# Mutating a minibinder against a FixH family protein

The target is a FixH family protein from a Vulcanimicrobiota bacterium.

Target sequence: MRHLFVLAAAALLITACNSSKQTTTSGSSSDLSVSTEFSPDPPRQGDETLTITVKDPSGSAVKGASVKIATTMPDMSMTGPRATAQDNGDGTYTAHLRLRYATMWQFDISATGNGKTGVAQVKQDVK

Starting binder: MPEYIVKNAKLGGKEAKVYFPKKTGRLFAIVSIGPEGEIIVEVPEDEDEEDVKDFVYMVKQYYKELFPDKDIKVKVRRVPVNQ

Here is the predicted structure of the unmutated complex.
């Protein structure tokens, strides 16, 4: 009986965590930590929202950063849209992209703030 | 999606398909199979990049339907326009 309650509570936590916020991180060594969440996740052909979180080496939110996204479609040998993410004022940044083609997409994200730089590269097979 | 007139051709001894949009009647693209099995799309250097992206996507989807188990890669080459 109590194990079933624990499983049900875990299911509720999974449901509560099924919001559009999921973290995809593909960072190399850099001065800033850059992590990315996709909405919808997984991305589909159409409108996509990226939420980027920028932190310094101490794990503190970095506000006022310049956050830029460049996209490519490697399987088509073509470049996609670019964006500058809007500062939300809390160390997160929002960009809107139109993913016009159902193909592999590569997202190159750079953040510059507090005299430091961070990068991330994320690949998504857009359906 | 633009409509195309497609003509089979032999260019330098290789089979190719030549695409002419019905709207303009001008050569838009030459599509062939590369030595590694990749799809090669050659377009005039002055063609609009958004039109080229739509075309490349159409070609990729076409070959994906023909060969659903194959990883379809498309290479794009810009070629000089006629003198």

All structures and binding changes here are computational predictions, unconfirmed by measurement.

## Round 1: Tyr57Ile

Tyr57, on the binder's first helix, rests against the target's Met76, Tyr101 and Ala102. Next to the running best, the Tyr57Ile variant is predicted to bind far worse. It has no reliable placement on the target, perhaps because isoleucine cannot span the patch the ring covers.

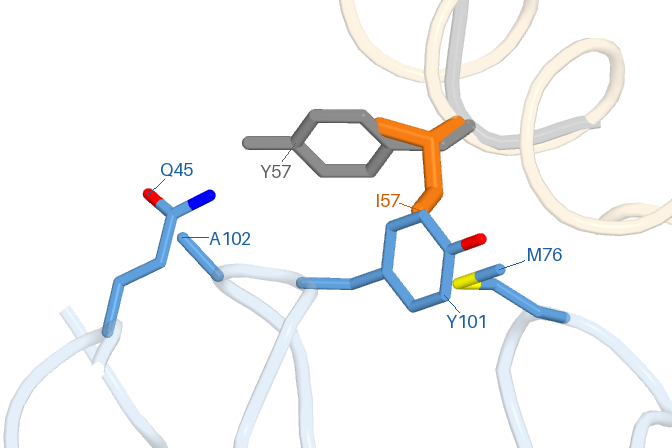
Tyr57Ile on the earlier pose, with the old side chain gray, the new one orange, and target Gln45, Met76, Tyr101 and Ala102 blue. Throughout, dashed lines are the polar contacts of just the one model drawn; some don't hold up in repeat predictions, and the text doesn't count them.

## Round 2: Glu50Val and Tyr57Phe

On the same helix, Glu50 forms a salt bridge with target Arg100, while Tyr57 covers the patch just described. Per the model, Glu50Val with Tyr57Phe probably lowers affinity sharply. No dependable complex emerges. Losing the charge, the hydroxyl or both could be responsible.

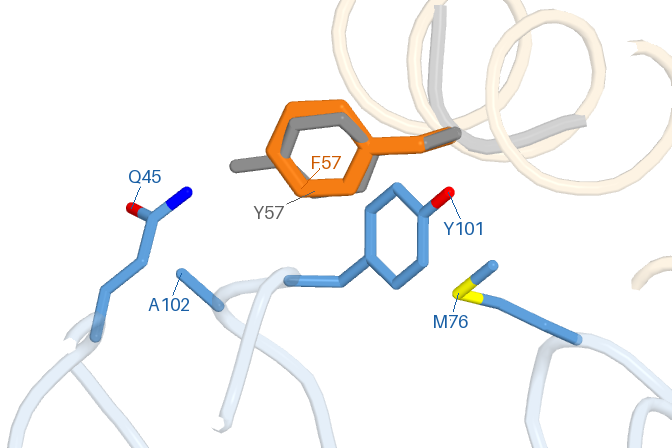
Tyr57Phe on the earlier pose, with target Gln45, Met76, Tyr101 and Ala102.

## Round 3: Glu49Phe and Val76Ser

The binder's helical Glu49 grazes target Met78, and its Val76, on the fifth strand, sits against that same methionine. With Glu49Phe and Val76Ser in place, predicted engagement is far worse than for the running best. The binding geometry becomes uncertain. Polar serine may be a poor partner for methionine, but neither mutation is isolated.

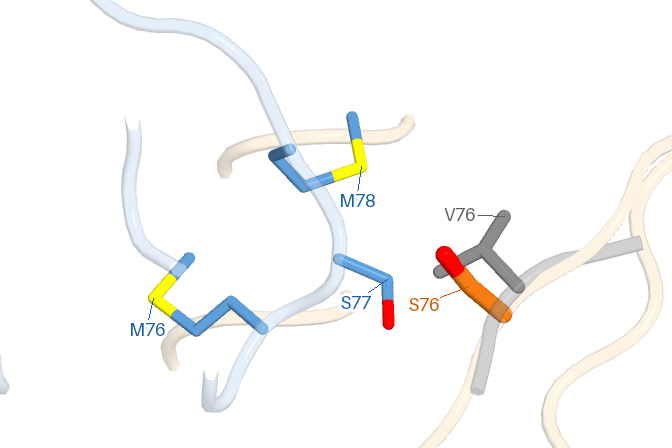
Val76Ser on the earlier pose, with target Met76, Ser77 and Met78.

## Round 4: Val76Pro

The binder's Val76, which leans on target Met78, now changes alone. In terms of predicted binding, Val76Pro is an improvement, and it becomes the running best. Proline touches both Ser77 and Met78 on the target, and binder Val56 gains contact with Met78. The compact, nonpolar ring probably fits this target strand more snugly.

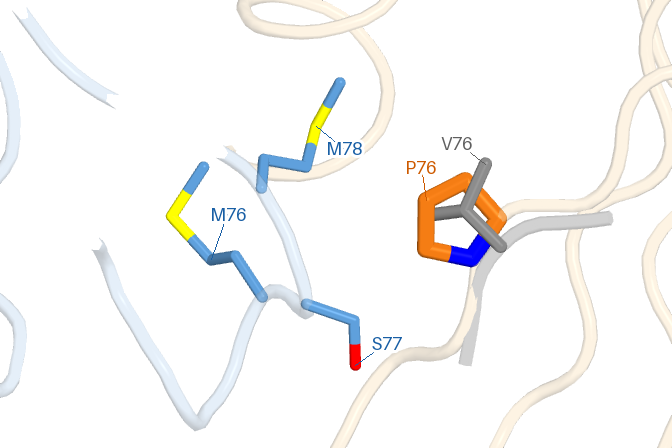
Val76Pro with target Met76, Ser77 and Met78.

## Round 5: Asp71Glu

Asp71, in a binder loop, lies near the like-charged target Asp75. The Asp71Glu variant is predicted to bind far worse than the running best, and its position on the target is unresolved. The longer side chain may bring the two negative charges closer.

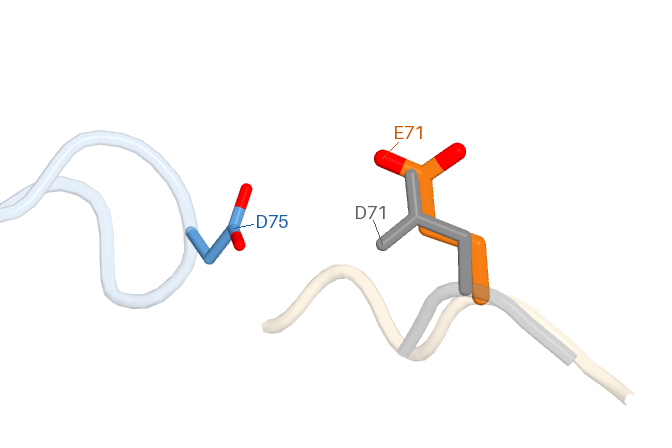
Asp71Glu on the earlier pose, with target Asp75.

## Round 6: Glu49Gln and Lys75Gly

Binder Glu49 skims target Met78, and Lys75, on the binder's fifth strand, brushes target Ser77. The model suggests that Glu49Gln with Lys75Gly greatly lowers affinity. No convincing arrangement is found, which such faint contacts do not explain.

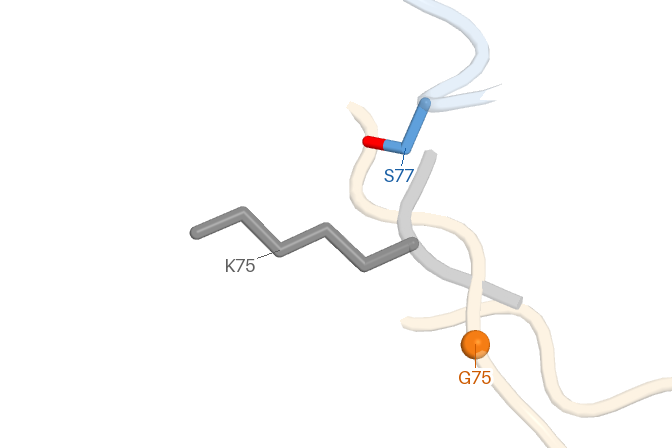
Lys75Gly on the earlier pose, with target Ser77.

## Round 7: Glu50Arg and Lys75Ala

Binder Glu50 pairs with target Arg100, while binder Lys75 lightly meets target Ser77. With Glu50Arg and Lys75Ala, the target is expected to be engaged far worse than by the running best. The complex is poorly defined. Arginine facing arginine could turn attraction into repulsion, though Lys75Ala may also contribute.

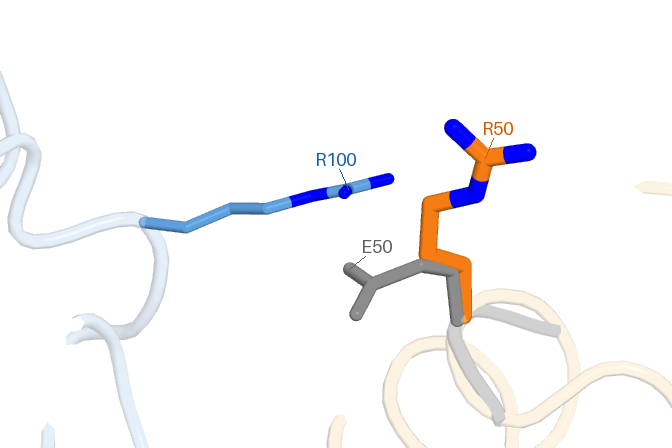
Glu50Arg on the earlier pose, with target Arg100.

## Round 8: Glu49Lys

Binder Glu49 has only its glancing contact with target Met78. For predicted binding, Glu49Lys is a large step backward from the running best. The binder finds no clear seat. Reversing the charge may disfavor a helix that faces target Arg100.

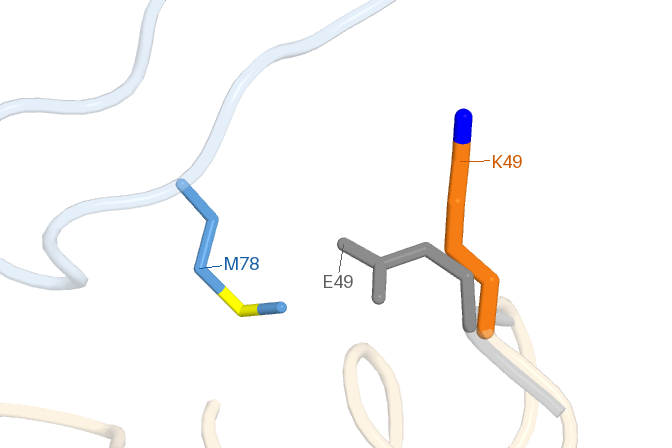
Glu49Lys on the earlier pose, with target Met78.

## Round 9: Lys75Gln

Binder Lys75 sits just within reach of target Ser77. Next to the running best, the Lys75Gln variant binds far worse in the model, with no trustworthy pose. Glutamine is long and polar but neutral, so the positive charge may matter.

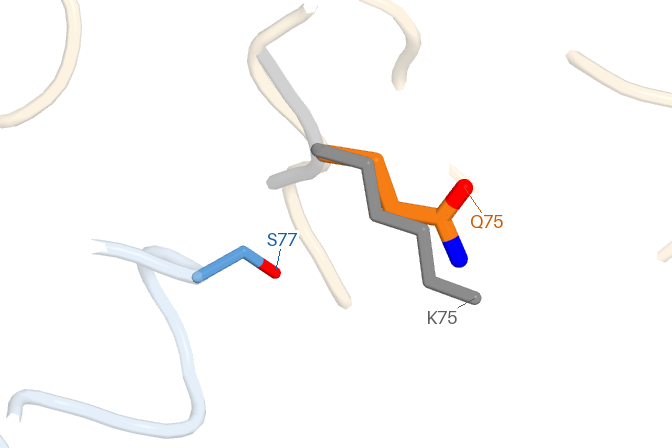
Lys75Gln on the earlier pose, with target Ser77.

## Round 10: Glu49Gln

Binder Glu49, at the fringe of target Met78, now takes its amide counterpart alone. Per the model, Glu49Gln probably cuts affinity severely, and the docking is again uncertain. Glutamine keeps nearly the same shape, which points to the negative charge that every replacement here has removed.

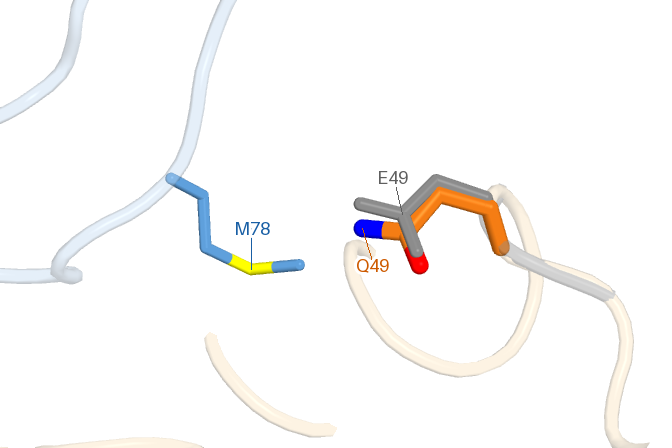
Glu49Gln on the earlier pose, with target Met78.

## Round 11: Lys75Leu

The binder's Lys75, marginally in contact with target Ser77, becomes hydrophobic. With Lys75Leu in place, modelled engagement is far worse than for the running best. No credible complex forms. Both polar and nonpolar neutral replacements fare badly, again suggesting a role for charge, though the contacts do not show one.

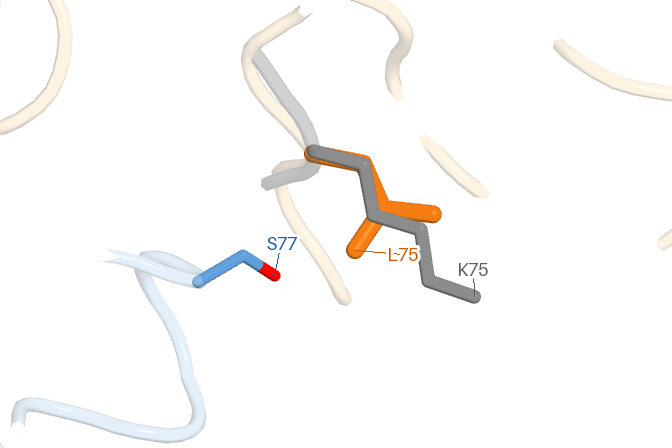
Lys75Leu on the earlier pose, with target Ser77.

## Round 12: Asp54Thr and Lys75Asn

The binder's helical Asp54 makes a salt bridge with target Arg100 and hydrogen bonds with target Tyr101, while binder Lys75 grazes target Ser77. In predicted binding, Asp54Thr with Lys75Asn is a major step back from the running best. The pose cannot be pinned down. Threonine cannot form the salt bridge, but replacing Lys75 has been costly on its own, so the cause is ambiguous.

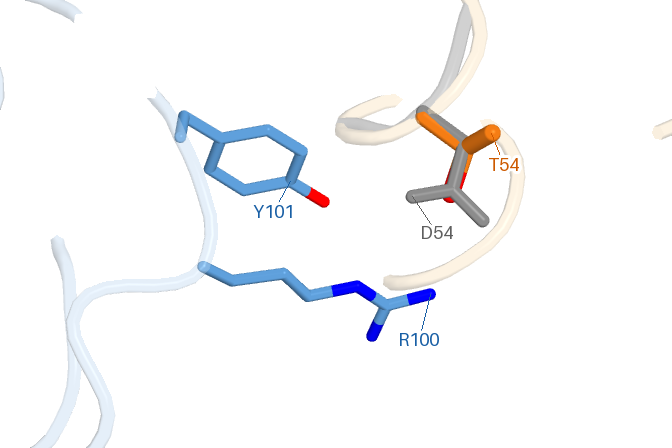
Asp54Thr on the earlier pose, with target Arg100 and Tyr101.

## Round 13: Val74Ile

Val74, on the binder's fifth strand, uses its backbone to hydrogen bond with target Ser77 and the backbone of target Asp75. The Val74Ile variant is predicted to bind better than the running best and takes its place, keeping Pro76. Both bonds persist and the pose shifts. Isoleucine retains the strand-friendly branching of valine and may fill space better, although no new contact explains the gain.

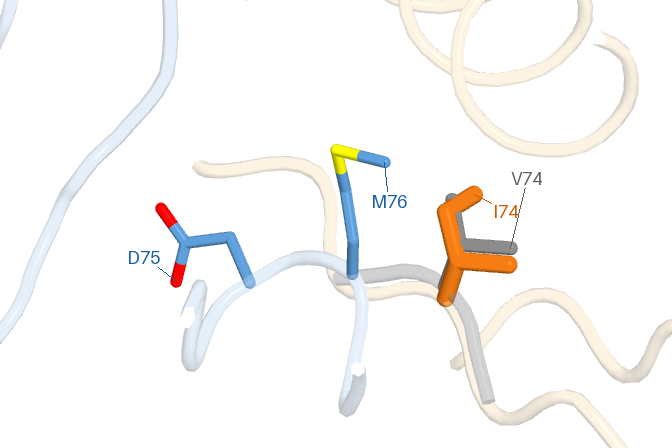
Val74Ile with the old binder laid onto the new pose, beside target Asp75 and Met76.

## Round 14: Lys60Tyr and Tyr62Glu

On the binder's first helix, Lys60 only skims target Asp75, Met76, Ala102 and Thr103, and Tyr62 has no consistent target contact. Per the model, Lys60Tyr with Tyr62Glu probably boosts affinity, and both join the running best.

Tyr60 settles against target Asp75, Met76 and Thr103, hydrogen bonding to the last. Glu62 makes no lasting contact. The pose shifts, and binder Val52 loses touch with target Met78. The ring's broader contact is a plausible reason for the gain, but the two mutations are not tested separately.

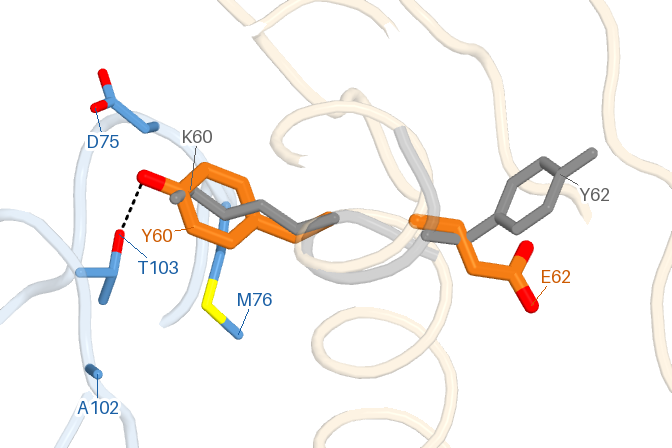
Lys60Tyr and Tyr62Glu, with target Asp75, Met76, Ala102 and Thr103.

## Round 15: Lys53Ala

The binder's helical Lys53 lies against target Met78 and Tyr101 and hydrogen bonds to the backbone of target Thr79. With Lys53Ala, the target is predicted to be engaged about as well as by the running best, which stays unchanged.

Alanine keeps both nonpolar contacts but loses the hydrogen bond, and binder Pro76 loses target Met78. Meanwhile, binder Glu50 gains contact with target Arg100, and binder Asp54 adds a backbone hydrogen bond with target Tyr101. These changes may roughly cancel.

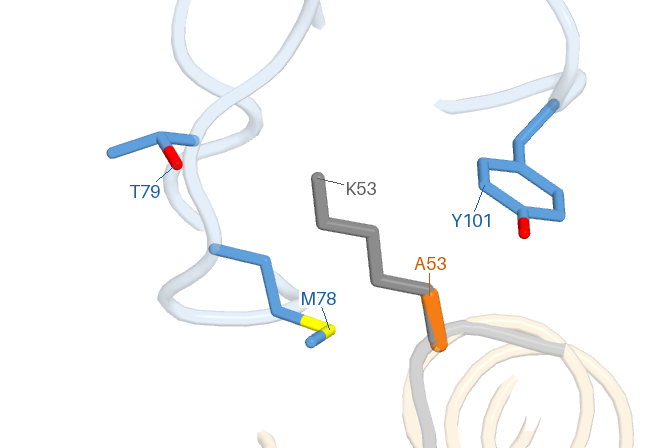
Lys53Ala with target Met78, Thr79 and Tyr101.

## Round 16: Tyr60Phe

Binder Tyr60 covers target Asp75, Met76 and Thr103, with a hydrogen bond to Thr103. In predicted binding, Tyr60Phe is neither a gain nor a loss, so the running best keeps tyrosine. Phenylalanine touches the same residues without the bond, suggesting that the ring matters more than its hydroxyl.

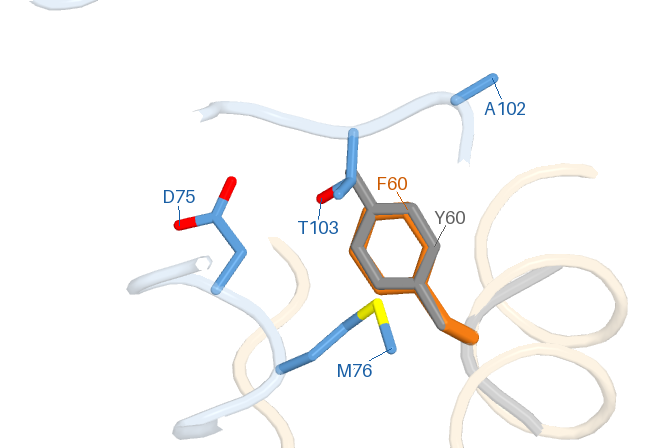
Tyr60Phe with target Asp75, Met76, Ala102 and Thr103.

## Round 17: Tyr60Phe and Ile74Phe

Binder Tyr60 has the contacts just described, while binder Ile74 now touches target Met76 alongside its backbone bonds to target Asp75 and Ser77. Next to the running best, the Tyr60Phe and Ile74Phe variant is predicted to bind worse.

Phe60 behaves as before. Phe74 keeps the Met76 contact and the Ser77 bond, but loses the backbone pairing with target Asp75, and binder Lys73 no longer rests against that aspartate. An added backbone bond between binder Asp54 and target Tyr101 does not make up for it. Since Tyr60Phe alone is neutral, the likely cause is the bulky Phe74 disturbing the strand.

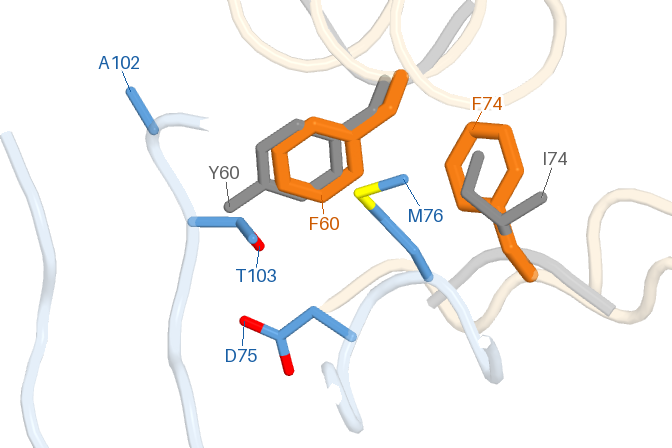
Tyr60Phe and Ile74Phe, with target Asp75, Met76, Ala102 and Thr103.

## Round 18: Tyr57Trp and Lys73Arg

Binder Tyr57 contacts target Met76, Tyr101 and Ala102 and hydrogen bonds to the Ala102 backbone. Lys73, on the binder's fifth strand, rests against target Asp75 in a salt bridge. Per the model, Tyr57Trp with Lys73Arg probably lowers affinity, so the running best stands.

Tryptophan keeps the hydrogen bond and its contacts with Met76 and Tyr101, but no longer nestles against Ala102. Arginine loses the salt bridge and only brushes Asp75. Binder Asp54 again gains a backbone bond with target Tyr101. Either larger side chain could be the poorer fit.

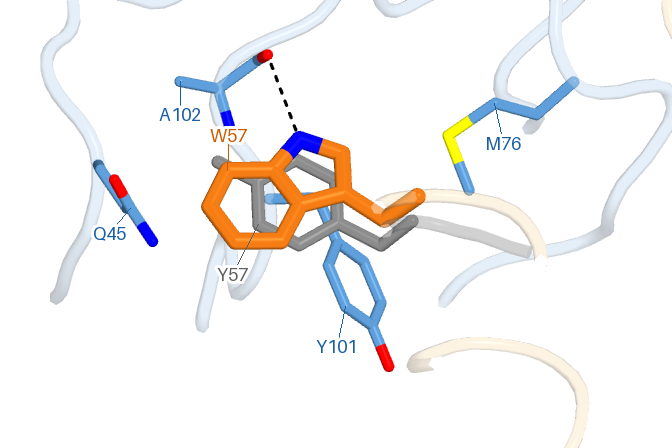
Tyr57Trp with target Gln45, Met76, Tyr101 and Ala102.

## What this target wants

The overall best design carries Val76Pro, Val74Ile, Lys60Tyr and Tyr62Glu. It is predicted to bind far better than the starting binder, with a confidently modelled interface.

Final binder: MPEYIVKNAKLGGKEAKVYFPKKTGRLFAIVSIGPEGEIIVEVPEDEDEEDVKDFVYMVYQEYKELFPDKDIKIKPRRVPVNQ

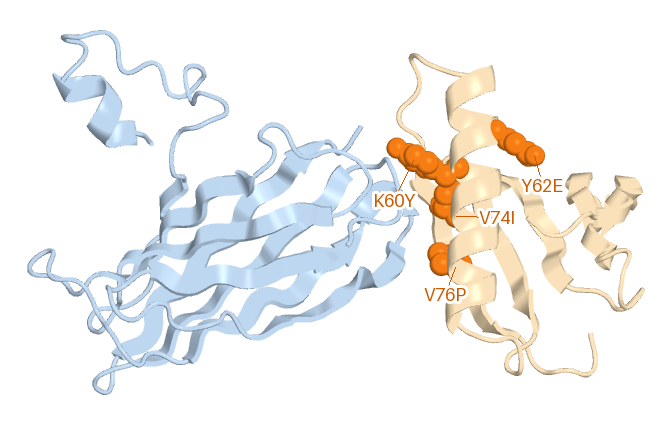
The final complex, with the target pale blue, the binder pale orange and the side chains that differ from the start as orange spheres.

The predictions favor a helix and a strand that together cover the target's Met76 and Met78. On the binder's helix, they favor tyrosine at 57, an aromatic ring at 60 with an optional hydroxyl, and nonpolar Val56 against both methionines. Asp54 supplies the acid facing target Arg100, though it was never changed alone. Position 53 accepts lysine or alanine.

On the binder's strand, the predictions favor lysine at 73 opposite target Asp75, isoleucine at 74 with its backbone bonds intact, and proline at 76 against target Ser77 and Met78.

They disfavor isoleucine at binder position 57, glutamate at 71 and probably phenylalanine at 74. Replacing Glu50, or combining Trp57 with Arg73, also looks risky, on the evidence of paired mutations only. Finally, they favor keeping the binder's Glu49 and Lys75: both make little contact with the target, yet every variant that replaces either is predicted to bind far worse.